An arginine stands out on this target site: a positive charge on a helix whose other exposed side chains are mostly greasy. The target is an SRPBCC family protein from Gammaproteobacteria, and the binder is a nanobody, a single antibody domain that reaches out with three loops, CDR1, CDR2 and CDR3. Both are numbered sequentially along the chains shown.

Target sequence: MTQRLQICETLPLPIDVAFARLADHQRLGAALGVPVKRTRDGEGDVNGLGSVRTIGFRPLEVDETITRFDPPSRIDYRISRGSPLRDHRASIIFSANGNATEVTWNIEFDTTPRLLGPVVNRALGLGLRHALRKIGRSA

Starting nanobody: QVQLQESGGGLVQPGGSLRLSCAASGSISSYFGVGWYRQAPGKQRELVAAIVFIGIIVYADSVKGRFTISRDNAKNTVYLQMNSLKPEDTAVYYCTAYDSARDRLYWGQGTQVTVSS

Here is the predicted structure of the unmutated complex.
């Protein structure tokens, strides 16, 4: 059963700042409260197209690969290693709203155990919404 | 293959409390998810609470604020503290663990919780 998750948050940040914070793999990890390291540099921008971030710690590591990098408006990525999620794809879309930024985060995936999907969907929703709010607070 | 054994179920009056325990035969700290599902008569299994990935906790809306999931990795044990129990909580409660490396979802045998006046 395909899981779909959409998170919409308005950040009190200009679009270039919001994009830069969410594009920074390690800063995103700090906002999520999980270990993240860039394990492959992107083309042109080290956090950009083709870059890979490794999330978590052994034996629970997940790789995510950036598949679209369009500053300041869009980042796409997918899980490329180490996850129970199948057919995972995600997009982060940024839209200016005055001096603030509307962020729309779309995630789709499937799981082999049908009962796992809704649990992961809820966990992602809680974690990513919290991370967005944390990034928007600017400290 | 991990074996899961639940304990702590029983008969309790509305408003009462129970603590469920789930002992695992091996390490659970490496599992993508550990948690509790329940199944009432004539209904499908539904999530109660889970700890996923590196510590993200999820609750069903119907139990939020009343139930608390925890784990003790040194004892390979998962707990479910159930407070303010209602007749609607009557079900068989199952411990589960998901091993993402082997793509295996393990289930305990279940423990009956009955909330009745």
């Amino acid at each position: 059963m395909t899981q779909r998750l959409q998170i919409c948050e308005t950040l009190p940040l200009p679009i270039d700042v919001a994009f830069a914070r969410l594009a920074d793999h390690q800063r995103l990890g700090a906002a999520l409260g999980v270990p993240v390291k860039r394990t492959r540099d992107g083309e042109g921008d080290v956090n950009g197209l083709g870059s890979v971030r490794t999330i978590g710690f052994r034996p629970l590591e997940v790789d995510e690969t950036i598949t679209r990098f369009d500053p300041p408006s869009r980042i796409d990525y997918r899980i490329s290693r180490g996850s129970p999620l199948r057919d995972h794809r995600a997009s982060i879309i940024f839209s200016a709203n005055g001096n603030a930024t509307e962020v729309t985060w779309n995630i789709e995936f499937d799981t082999t155990p049908r009962l796992l999907g809704p649990v992961v969907n809820r966990a992602l929703g809680l974690g990513l919404r919290h991370a967005l709010r944390k990034i928007g607070r600017s400290a | 293959q991990v074996q899961l054994q639940e304990s702590g179920g029983g008969l309790v009056q509305p408003g009462g409390s129970l603590r469920l325990s789930c002992a695992a035969s091996g390490s659970i700290s490496s599992y993508f998810g550990v948690g509790w599902y329940r199944q009432a008569p004539g209904k499908q299994r539904e999530l109660v609470a889970a700890i996923v990935f590196i510590g993200i906790i999820v609750y069903a809306d119907s139990v939020k604020g009343r139930f608390t999931i925890s784990r003790d990795n040194a004892k390979n044990t998962v707990y479910l503290q159930m407070n303010s129990l209602k007749p609607e909580d009557t079900a068989v409660y199952y411990c589960t663990a998901y091993d993402s490396a082997r793509d295996r979802l393990y289930w305990g045998q279940g423990t009956q919780v009955t909330v009745s006046s």

The arginine is the target's Arg122. In the starting model, the binder's Asp61 forms a salt bridge with it, and the backbone of the binder's Tyr59 hydrogen-bonds to it. Around this polar spot the contacts are largely hydrophobic: CDR1 and CDR3 meet target residues Pro84, Pro113 and Leu116, while CDR2 spans Leu60, Val62 and Ala123.

Everything here is computed, not measured: a structure prediction model supplies the poses, and its interface score, not an assay, decides each outcome. Each mutant is compared with the template, the best design so far.

The first mutant combines Phe32 to Arg in CDR1 with Val58 to Trp in CDR2. In the template, Phe32 lies against the target's Pro84, Leu116 and Val120, and Val58 against Arg122 and Ala123. The pair is predicted to bind far worse, and the template stays. The model gives no trustworthy placement for either new side chain, so contacts cannot explain the loss; a charge at a greasy spot is one plausible cause.

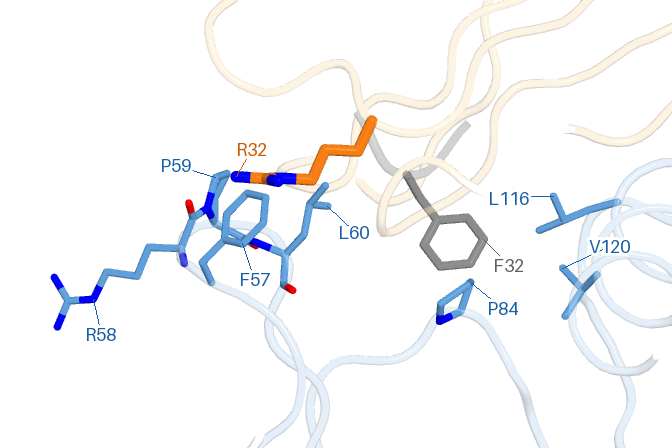
Phe32 to Arg laid onto the template's pose, with the old side chain gray, the new one orange, and target residues including Pro84, Leu116 and Val120 blue. In every panel, a dashed line is a polar contact in that particular model; the text follows the consensus of the predictions, so the two can differ.

Next come two CDR3 substitutions, Asp103 to Glu and Leu105 to Pro. Asp103 touches the target's Thr112, and Leu105 its Pro113. The calculation disfavors this mutant, so the template is unchanged. Glu103 now forms a salt bridge with the target's Arg86, and Pro105 still meets Pro113. These contacts do not account for the result.

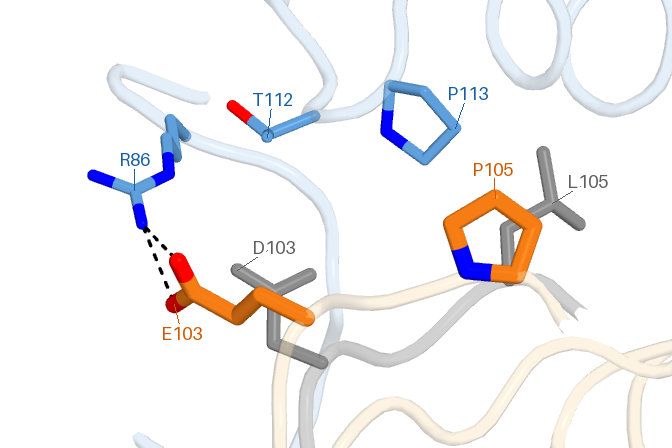
Asp103 to Glu and Leu105 to Pro, near target residues Arg86, Thr112 and Pro113.

The third mutant carries Phe53 to Tyr and Tyr59 to Phe, both in CDR2. Phe53 sits among the target's Ile55, Leu60 and Val62; Tyr59 uses its backbone to hydrogen-bond to Arg122. Together the substitutions are predicted to impair binding, and neither is kept. Phe59 retains the backbone bond. Tyr53 hydrogen-bonds to the backbones of Ile55 and Leu60 but keeps hydrophobic contact only with Leu60, a likely weakness.

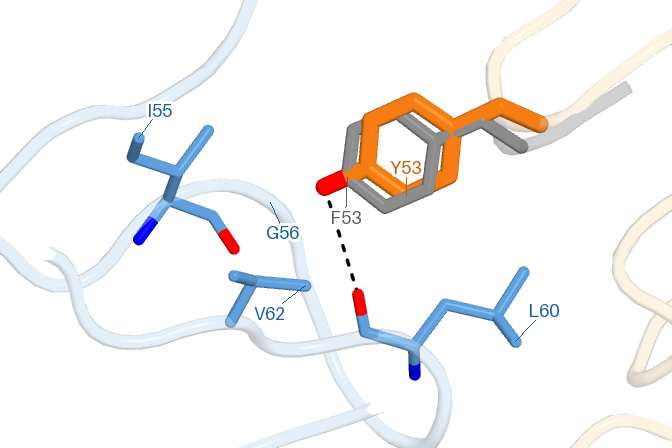
Phe53 to Tyr, beside target residues Ile55, Leu60 and Val62.

In CDR1, Tyr31 to Ile joins Phe32 to Leu. Tyr31 only grazes the target's Leu60, while Phe32 covers Pro84, Leu116 and Val120. This mutant is less likely to bind, by the model, and the template stands. Ile31 has no steady contact, and Leu32 reaches Leu60 alone. Leucine is smaller than phenylalanine and lacks its ring, which may explain the lost coverage.

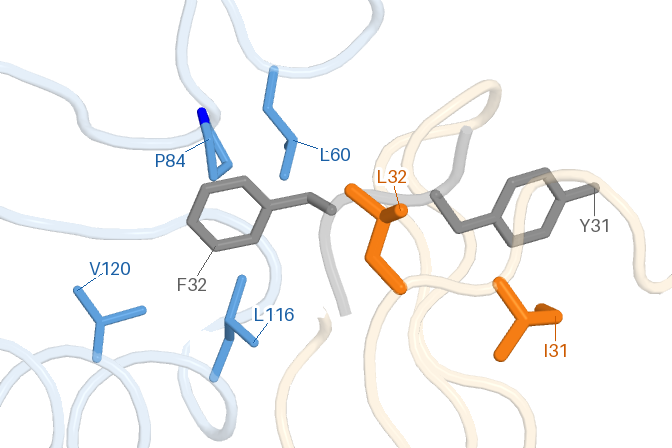
Tyr31 to Ile and Phe32 to Leu, near target residues Leu60, Pro84, Leu116 and Val120.

Ser30 to Arg in CDR1 is then paired with Phe53 to Trp in CDR2. Ser30 lies at the edge of the target's Pro59 and Leu60; Phe53 has the same three hydrophobic neighbors as before. The calculation favors the pair, and both substitutions enter the template. Arg30 makes equally light contact. Trp53 keeps Ile55, Leu60 and Val62 and adds a hydrogen bond to Leu60's backbone, so a larger aromatic with a polar group plausibly helps, though Arg30's share is unknown.

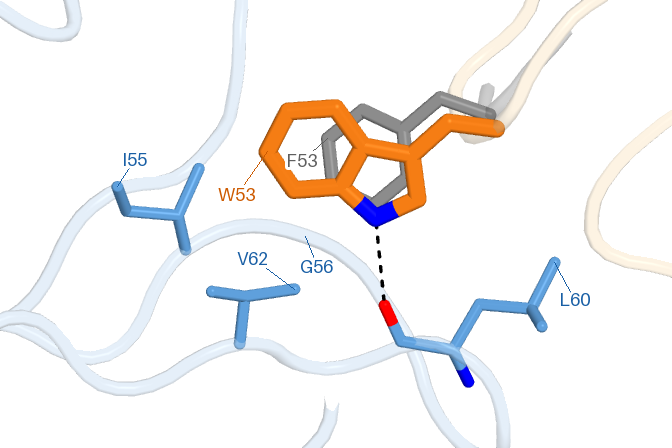
Phe53 to Trp, with target residues Ile55, Leu60 and Val62.

In the new template, Phe32 touches only the target's Pro84. The next mutant has Phe32 to Trp along with Ile56 to Thr in CDR2, where Ile56 contacts Ala123. The combination is computed to be unfavorable and is dropped. Yet Trp32 reaches Pro84, Leu116 and Val120, and Thr56 still touches Ala123. The binder's Ser100 does lose Pro84, but the contacts offer no clear explanation.

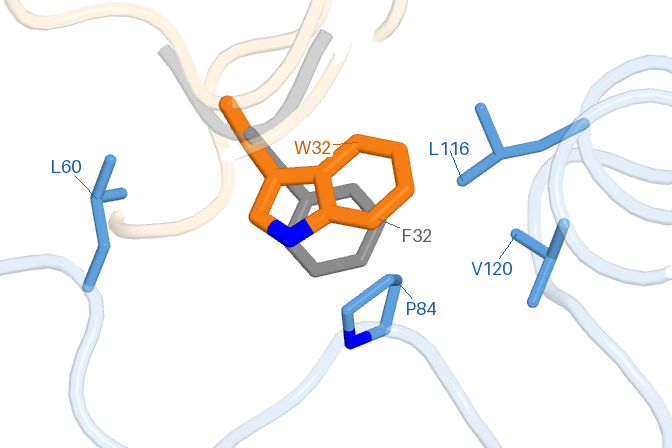
Phe32 to Trp, facing target residues Leu60, Pro84, Leu116 and Val120.

Phe32 to Trp appears again, now with its CDR1 neighbor Gly33 to Val. Phe32 still touches Pro84, and Gly33 has no steady target contact. This mutant is predicted to bind better, and Trp32 and Val33 join the template. Trp32 now spans the target's Leu60, Val62, Ser83 and Pro84, Val33 meets Leu116, and Trp53 shifts toward Pro84, Leu85 and Val120. Added hydrophobic surface is a reasonable explanation, but the two effects cannot be separated.

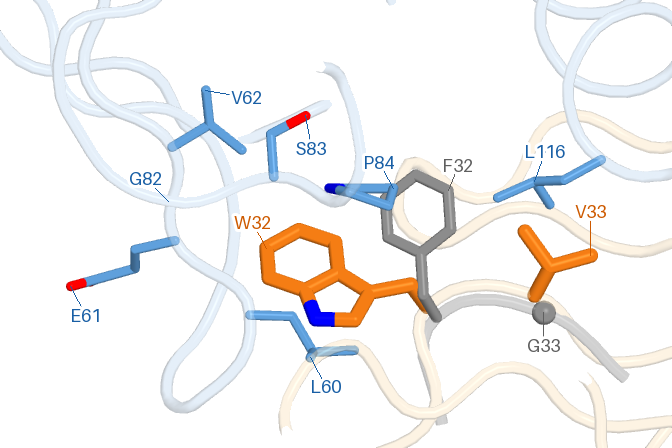
Phe32 to Trp and Gly33 to Val, near target residues Leu60, Val62, Pro84 and Leu116.

Tyr31 to Leu in CDR1 is combined with Ile56 to Thr in CDR2. Tyr31 grazes Leu60 and Ile56 touches Ala123, both on the target. The model sees essentially no difference, and the template remains. Both new side chains keep the old contacts, which fits that result.

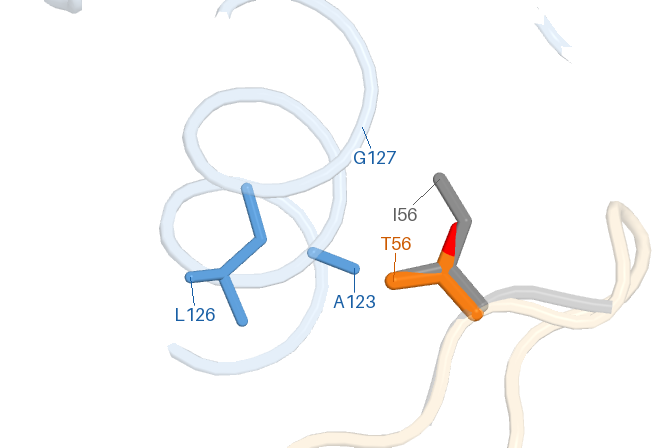
Ile56 to Thr, near target residues Ala123, Leu126 and Gly127.

Another mutant pairs Tyr31 to Leu with Ile54 to Phe in CDR2; Ile54 touches the target's Val34. The prediction is again about level, so nothing is carried forward. Leu31 still grazes Leu60, while Phe54 keeps Val34 and adds Ile55. That extra contact brings no clear predicted gain here.

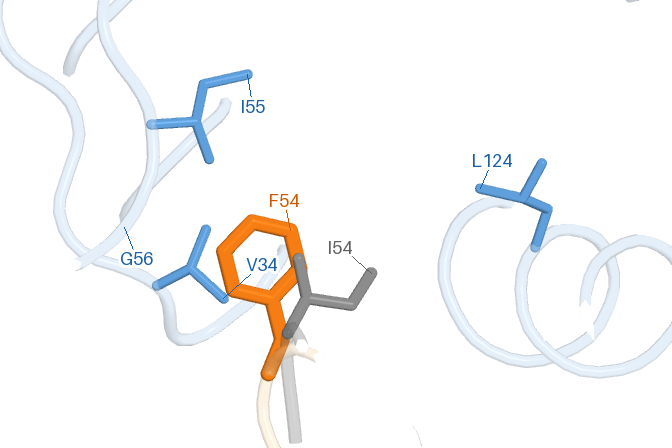
Ile54 to Phe, near target residues Val34, Ile55 and Leu124.

Now Val52 to Gly and Ile56 to Val alter two CDR2 residues that both contact the target's Ala123. The mutant is computed to be strongly unfavorable, and the template holds. Gly52 loses its contact, whereas Val56 touches Ala123 and Leu126; Trp53 also lets go of Pro84 and Leu85. Glycine's missing side chain is a likely contributor.

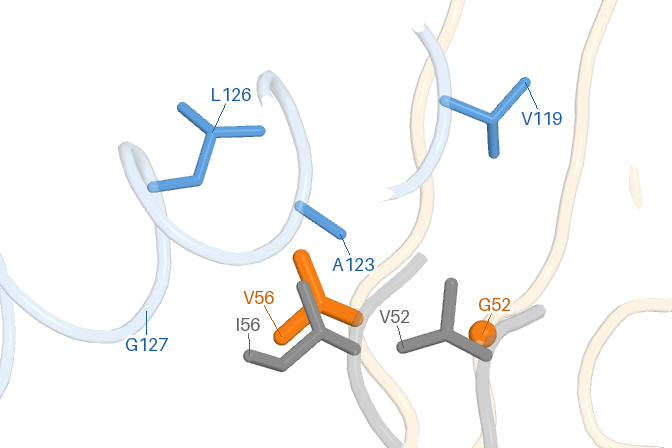
Val52 to Gly and Ile56 to Val, near target residues Val119, Ala123 and Leu126.

In CDR3, Tyr98 to Arg accompanies Leu105 to Phe. Tyr98 lies against the target's Pro84, Pro113 and Leu116, and Leu105 against Pro113. Binding is predicted to be far worse, and the template is kept. Arg98 retains Pro84 and Leu116 and hydrogen-bonds to Thr112's backbone; Phe105 keeps Pro113. Asp103, however, loses its salt bridge with the target's Arg86. Swapping an aromatic ring for a positive charge may be what costs most.

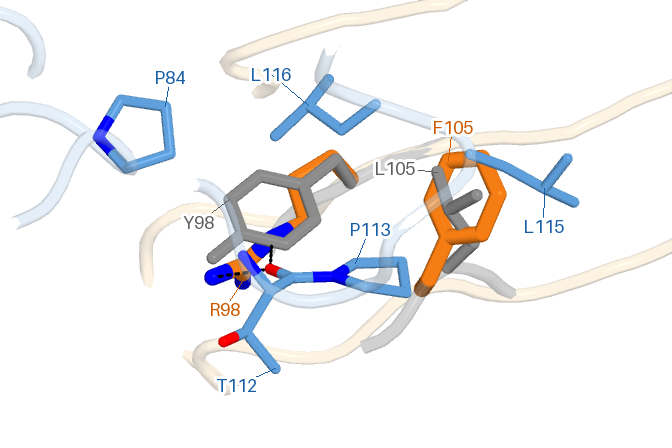
Tyr98 to Arg and Leu105 to Phe, around target residues Pro84, Thr112, Pro113 and Leu116.

Trp32 to Gln is tried with Ile56 to Thr. Trp32 covers the target's Leu60, Val62, Ser83 and Pro84; Ile56 touches Ala123. The calculation heavily disfavors this mutant, which is discarded. Gln32 holds only Leu60 and Pro84, and Thr56 keeps Ala123. A polar amide is probably a poor replacement for a broad aromatic surface here.

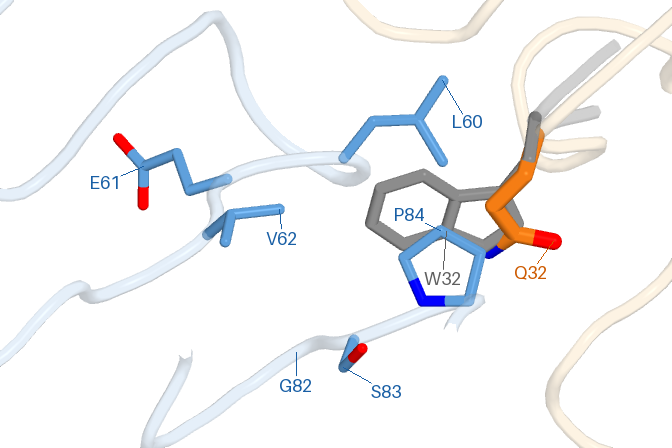
Trp32 to Gln, near target residues Leu60, Val62, Ser83 and Pro84.

Tyr31 to Phe in CDR1 is joined by Arg104 to Trp in CDR3. Tyr31 grazes the target's Leu60, and Arg104 has no steady contact. By the model, binding is about as likely as before, and the template does not change. Phe31 still grazes Leu60, and Trp104 finds no partner, consistent with two peripheral positions.

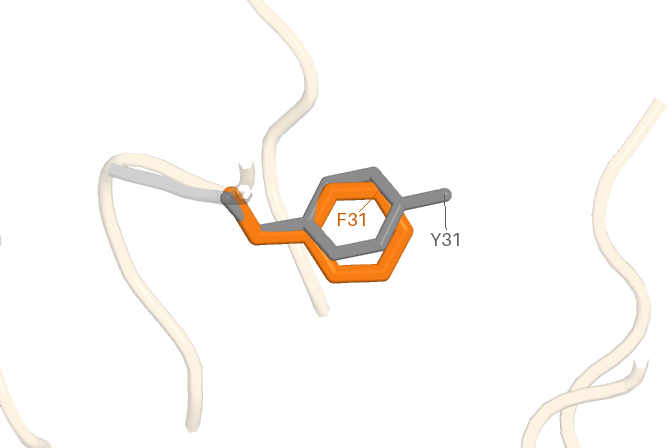
Tyr31 to Phe, with no target residue close enough to be drawn.

Tyr59 to Trp in CDR2 is coupled with Asp103 to Arg in CDR3. Tyr59 gives its backbone hydrogen bond to the target's Arg122, while Asp103 pairs with Arg86 and contacts Thr112. The mutant is predicted to bind far worse, and neither substitution is adopted. Trp59 preserves the backbone bond, but Arg103 sets a positive charge against Arg86. Repulsion there is a likely cause.

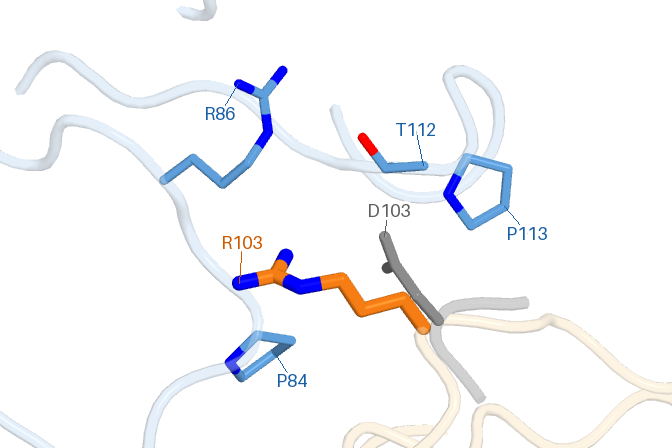
Asp103 to Arg, near target residues Arg86, Thr112 and Pro113.

Two CDR2 substitutions come together: Ile54 to Phe and Ile56 to Thr. Ile54 touches the target's Val34, and Ile56 its Ala123. The pair is predicted to improve binding, and both changes enter the template. Phe54 now meets Ala123 and Leu124, Thr56 meets Ala123 and Leu126, and Leu105 gains Leu116. Wider hydrophobic contact on the helix may help; because each substitution was level beside Leu31, the gain may depend on the combination.

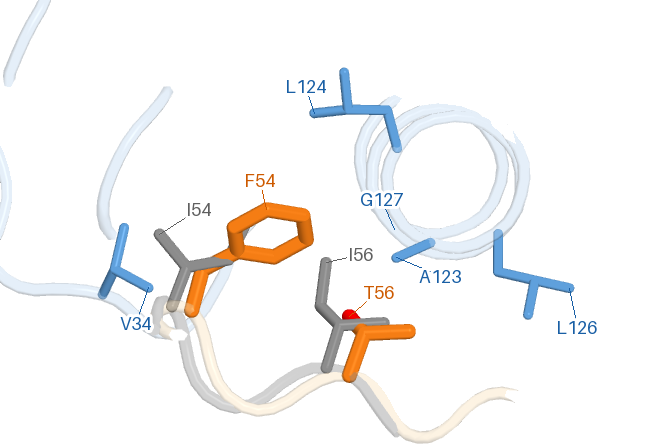
Ile54 to Phe and Ile56 to Thr, near target residues Val34, Ala123, Leu124 and Leu126.

Arg30 to Phe in CDR1 is tested with Val58 to Trp in CDR2. Arg30 touches the target's Pro59; Val58 touches Arg122 and Ala123. This mutant is computed to be far less favorable, so the template persists. Phe30 keeps Pro59, but Trp58 loses Ala123, and both the Asp61 salt bridge and the Tyr59 backbone bond to Arg122 disappear. Trp58's bulk may disturb that polar cluster.

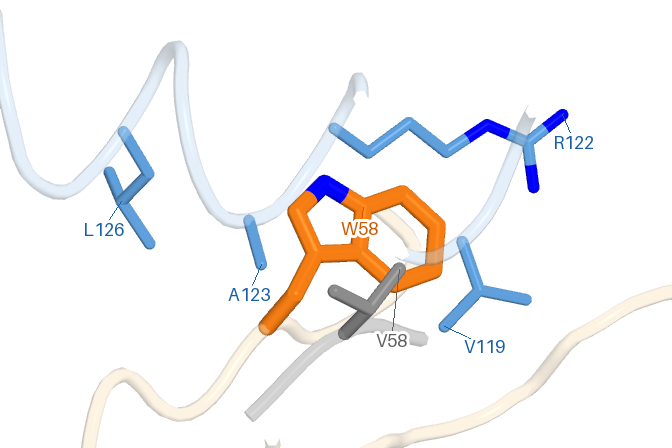
Val58 to Trp, near target residues Val119, Arg122, Ala123 and Leu126.

Within CDR1, Arg30 to Ser is paired with Trp32 to Leu. Arg30 touches Pro59, and Trp32 spans Leu60, Val62, Gly82, Ser83 and Pro84 of the target. Together they are predicted to impair binding severely, and the template stays. Ser30 only skims Pro59 and Leu60, and Leu32 keeps just Leu60 and Pro84. Lost aromatic surface is the likelier reason.

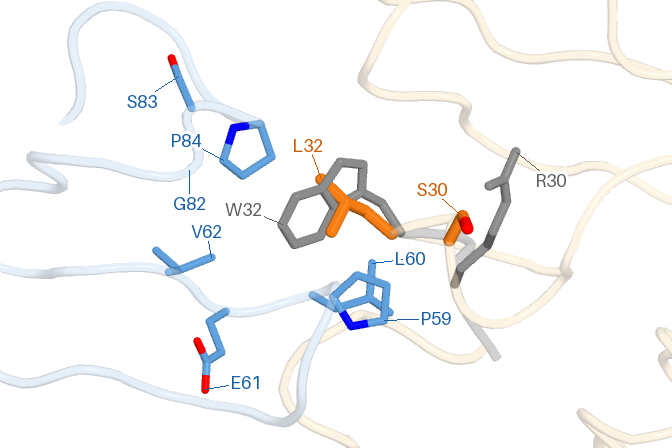
Arg30 to Ser and Trp32 to Leu, near target residues Pro59, Leu60, Val62 and Pro84.

Finally, Phe54 to Glu and Val58 to Tyr change CDR2. Phe54 lies on the target's Ala123 and Leu124, and Val58 on Arg122 and Ala123. The calculation strongly disfavors the pair, leaving the template intact. Neither new side chain has a dependable modelled position, so contacts cannot settle why; an acid in a hydrophobic patch is a plausible problem.

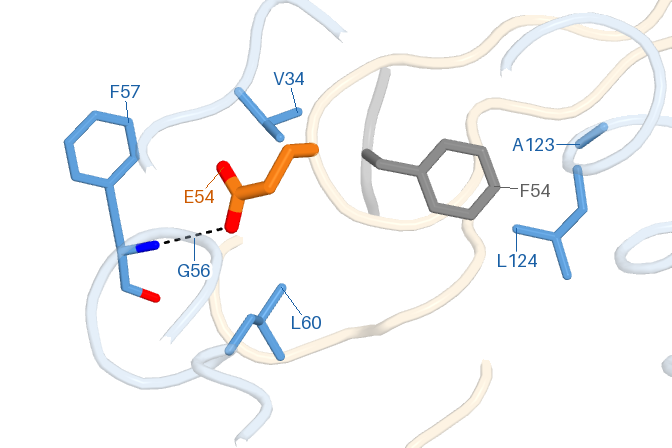
Phe54 to Glu, near target residues Val34, Leu60, Ala123 and Leu124.

The best design therefore carries Arg30, Trp32, Val33, Trp53, Phe54 and Thr56, and is predicted to bind far better than the starting nanobody.

Final nanobody: QVQLQESGGGLVQPGGSLRLSCAASGSISRYWVVGWYRQAPGKQRELVAAIVWFGTIVYADSVKGRFTISRDNAKNTVYLQMNSLKPEDTAVYYCTAYDSARDRLYWGQGTQVTVSS

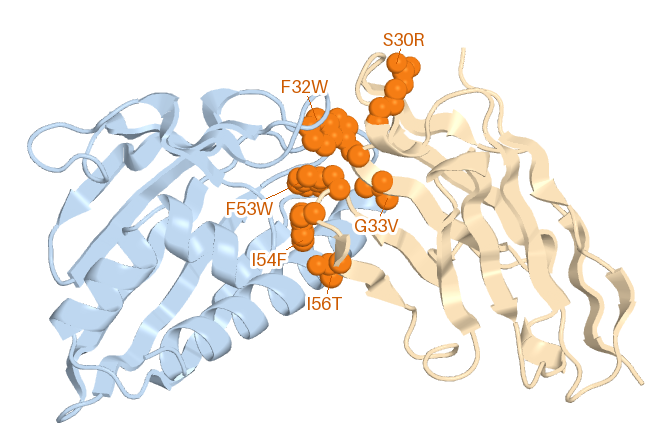
The whole final complex, with the target pale blue, the binder pale orange, and the side chains that differ from the start shown as orange spheres.

For this target, the predictions favor broad hydrophobic coverage around a few well-placed charges. Position 32 appears to want a large aromatic: Trp serves the final design, though its benefit depends on context, while Arg, Gln and Leu all appear in disfavored mutants. Trp53 and Phe54 extend the greasy surface, Val33 adds to it, and Thr56 is acceptable in the right company. Val52 and Tyr98 look worth keeping. At position 58, compact Val is the safer choice, since every mutant with Trp or Tyr there fares far worse.

For charge, the predictions favor an acid at 61 facing the target's Arg122 and Asp at 103 facing its Arg86. They advise against a positive charge at 103, and against charges at 32, 54 or 98, where the surroundings are mainly hydrophobic. Position 31 tolerates Leu or Phe but offers little leverage. Most of these substitutions were tested in pairs, so the individual lessons remain tentative.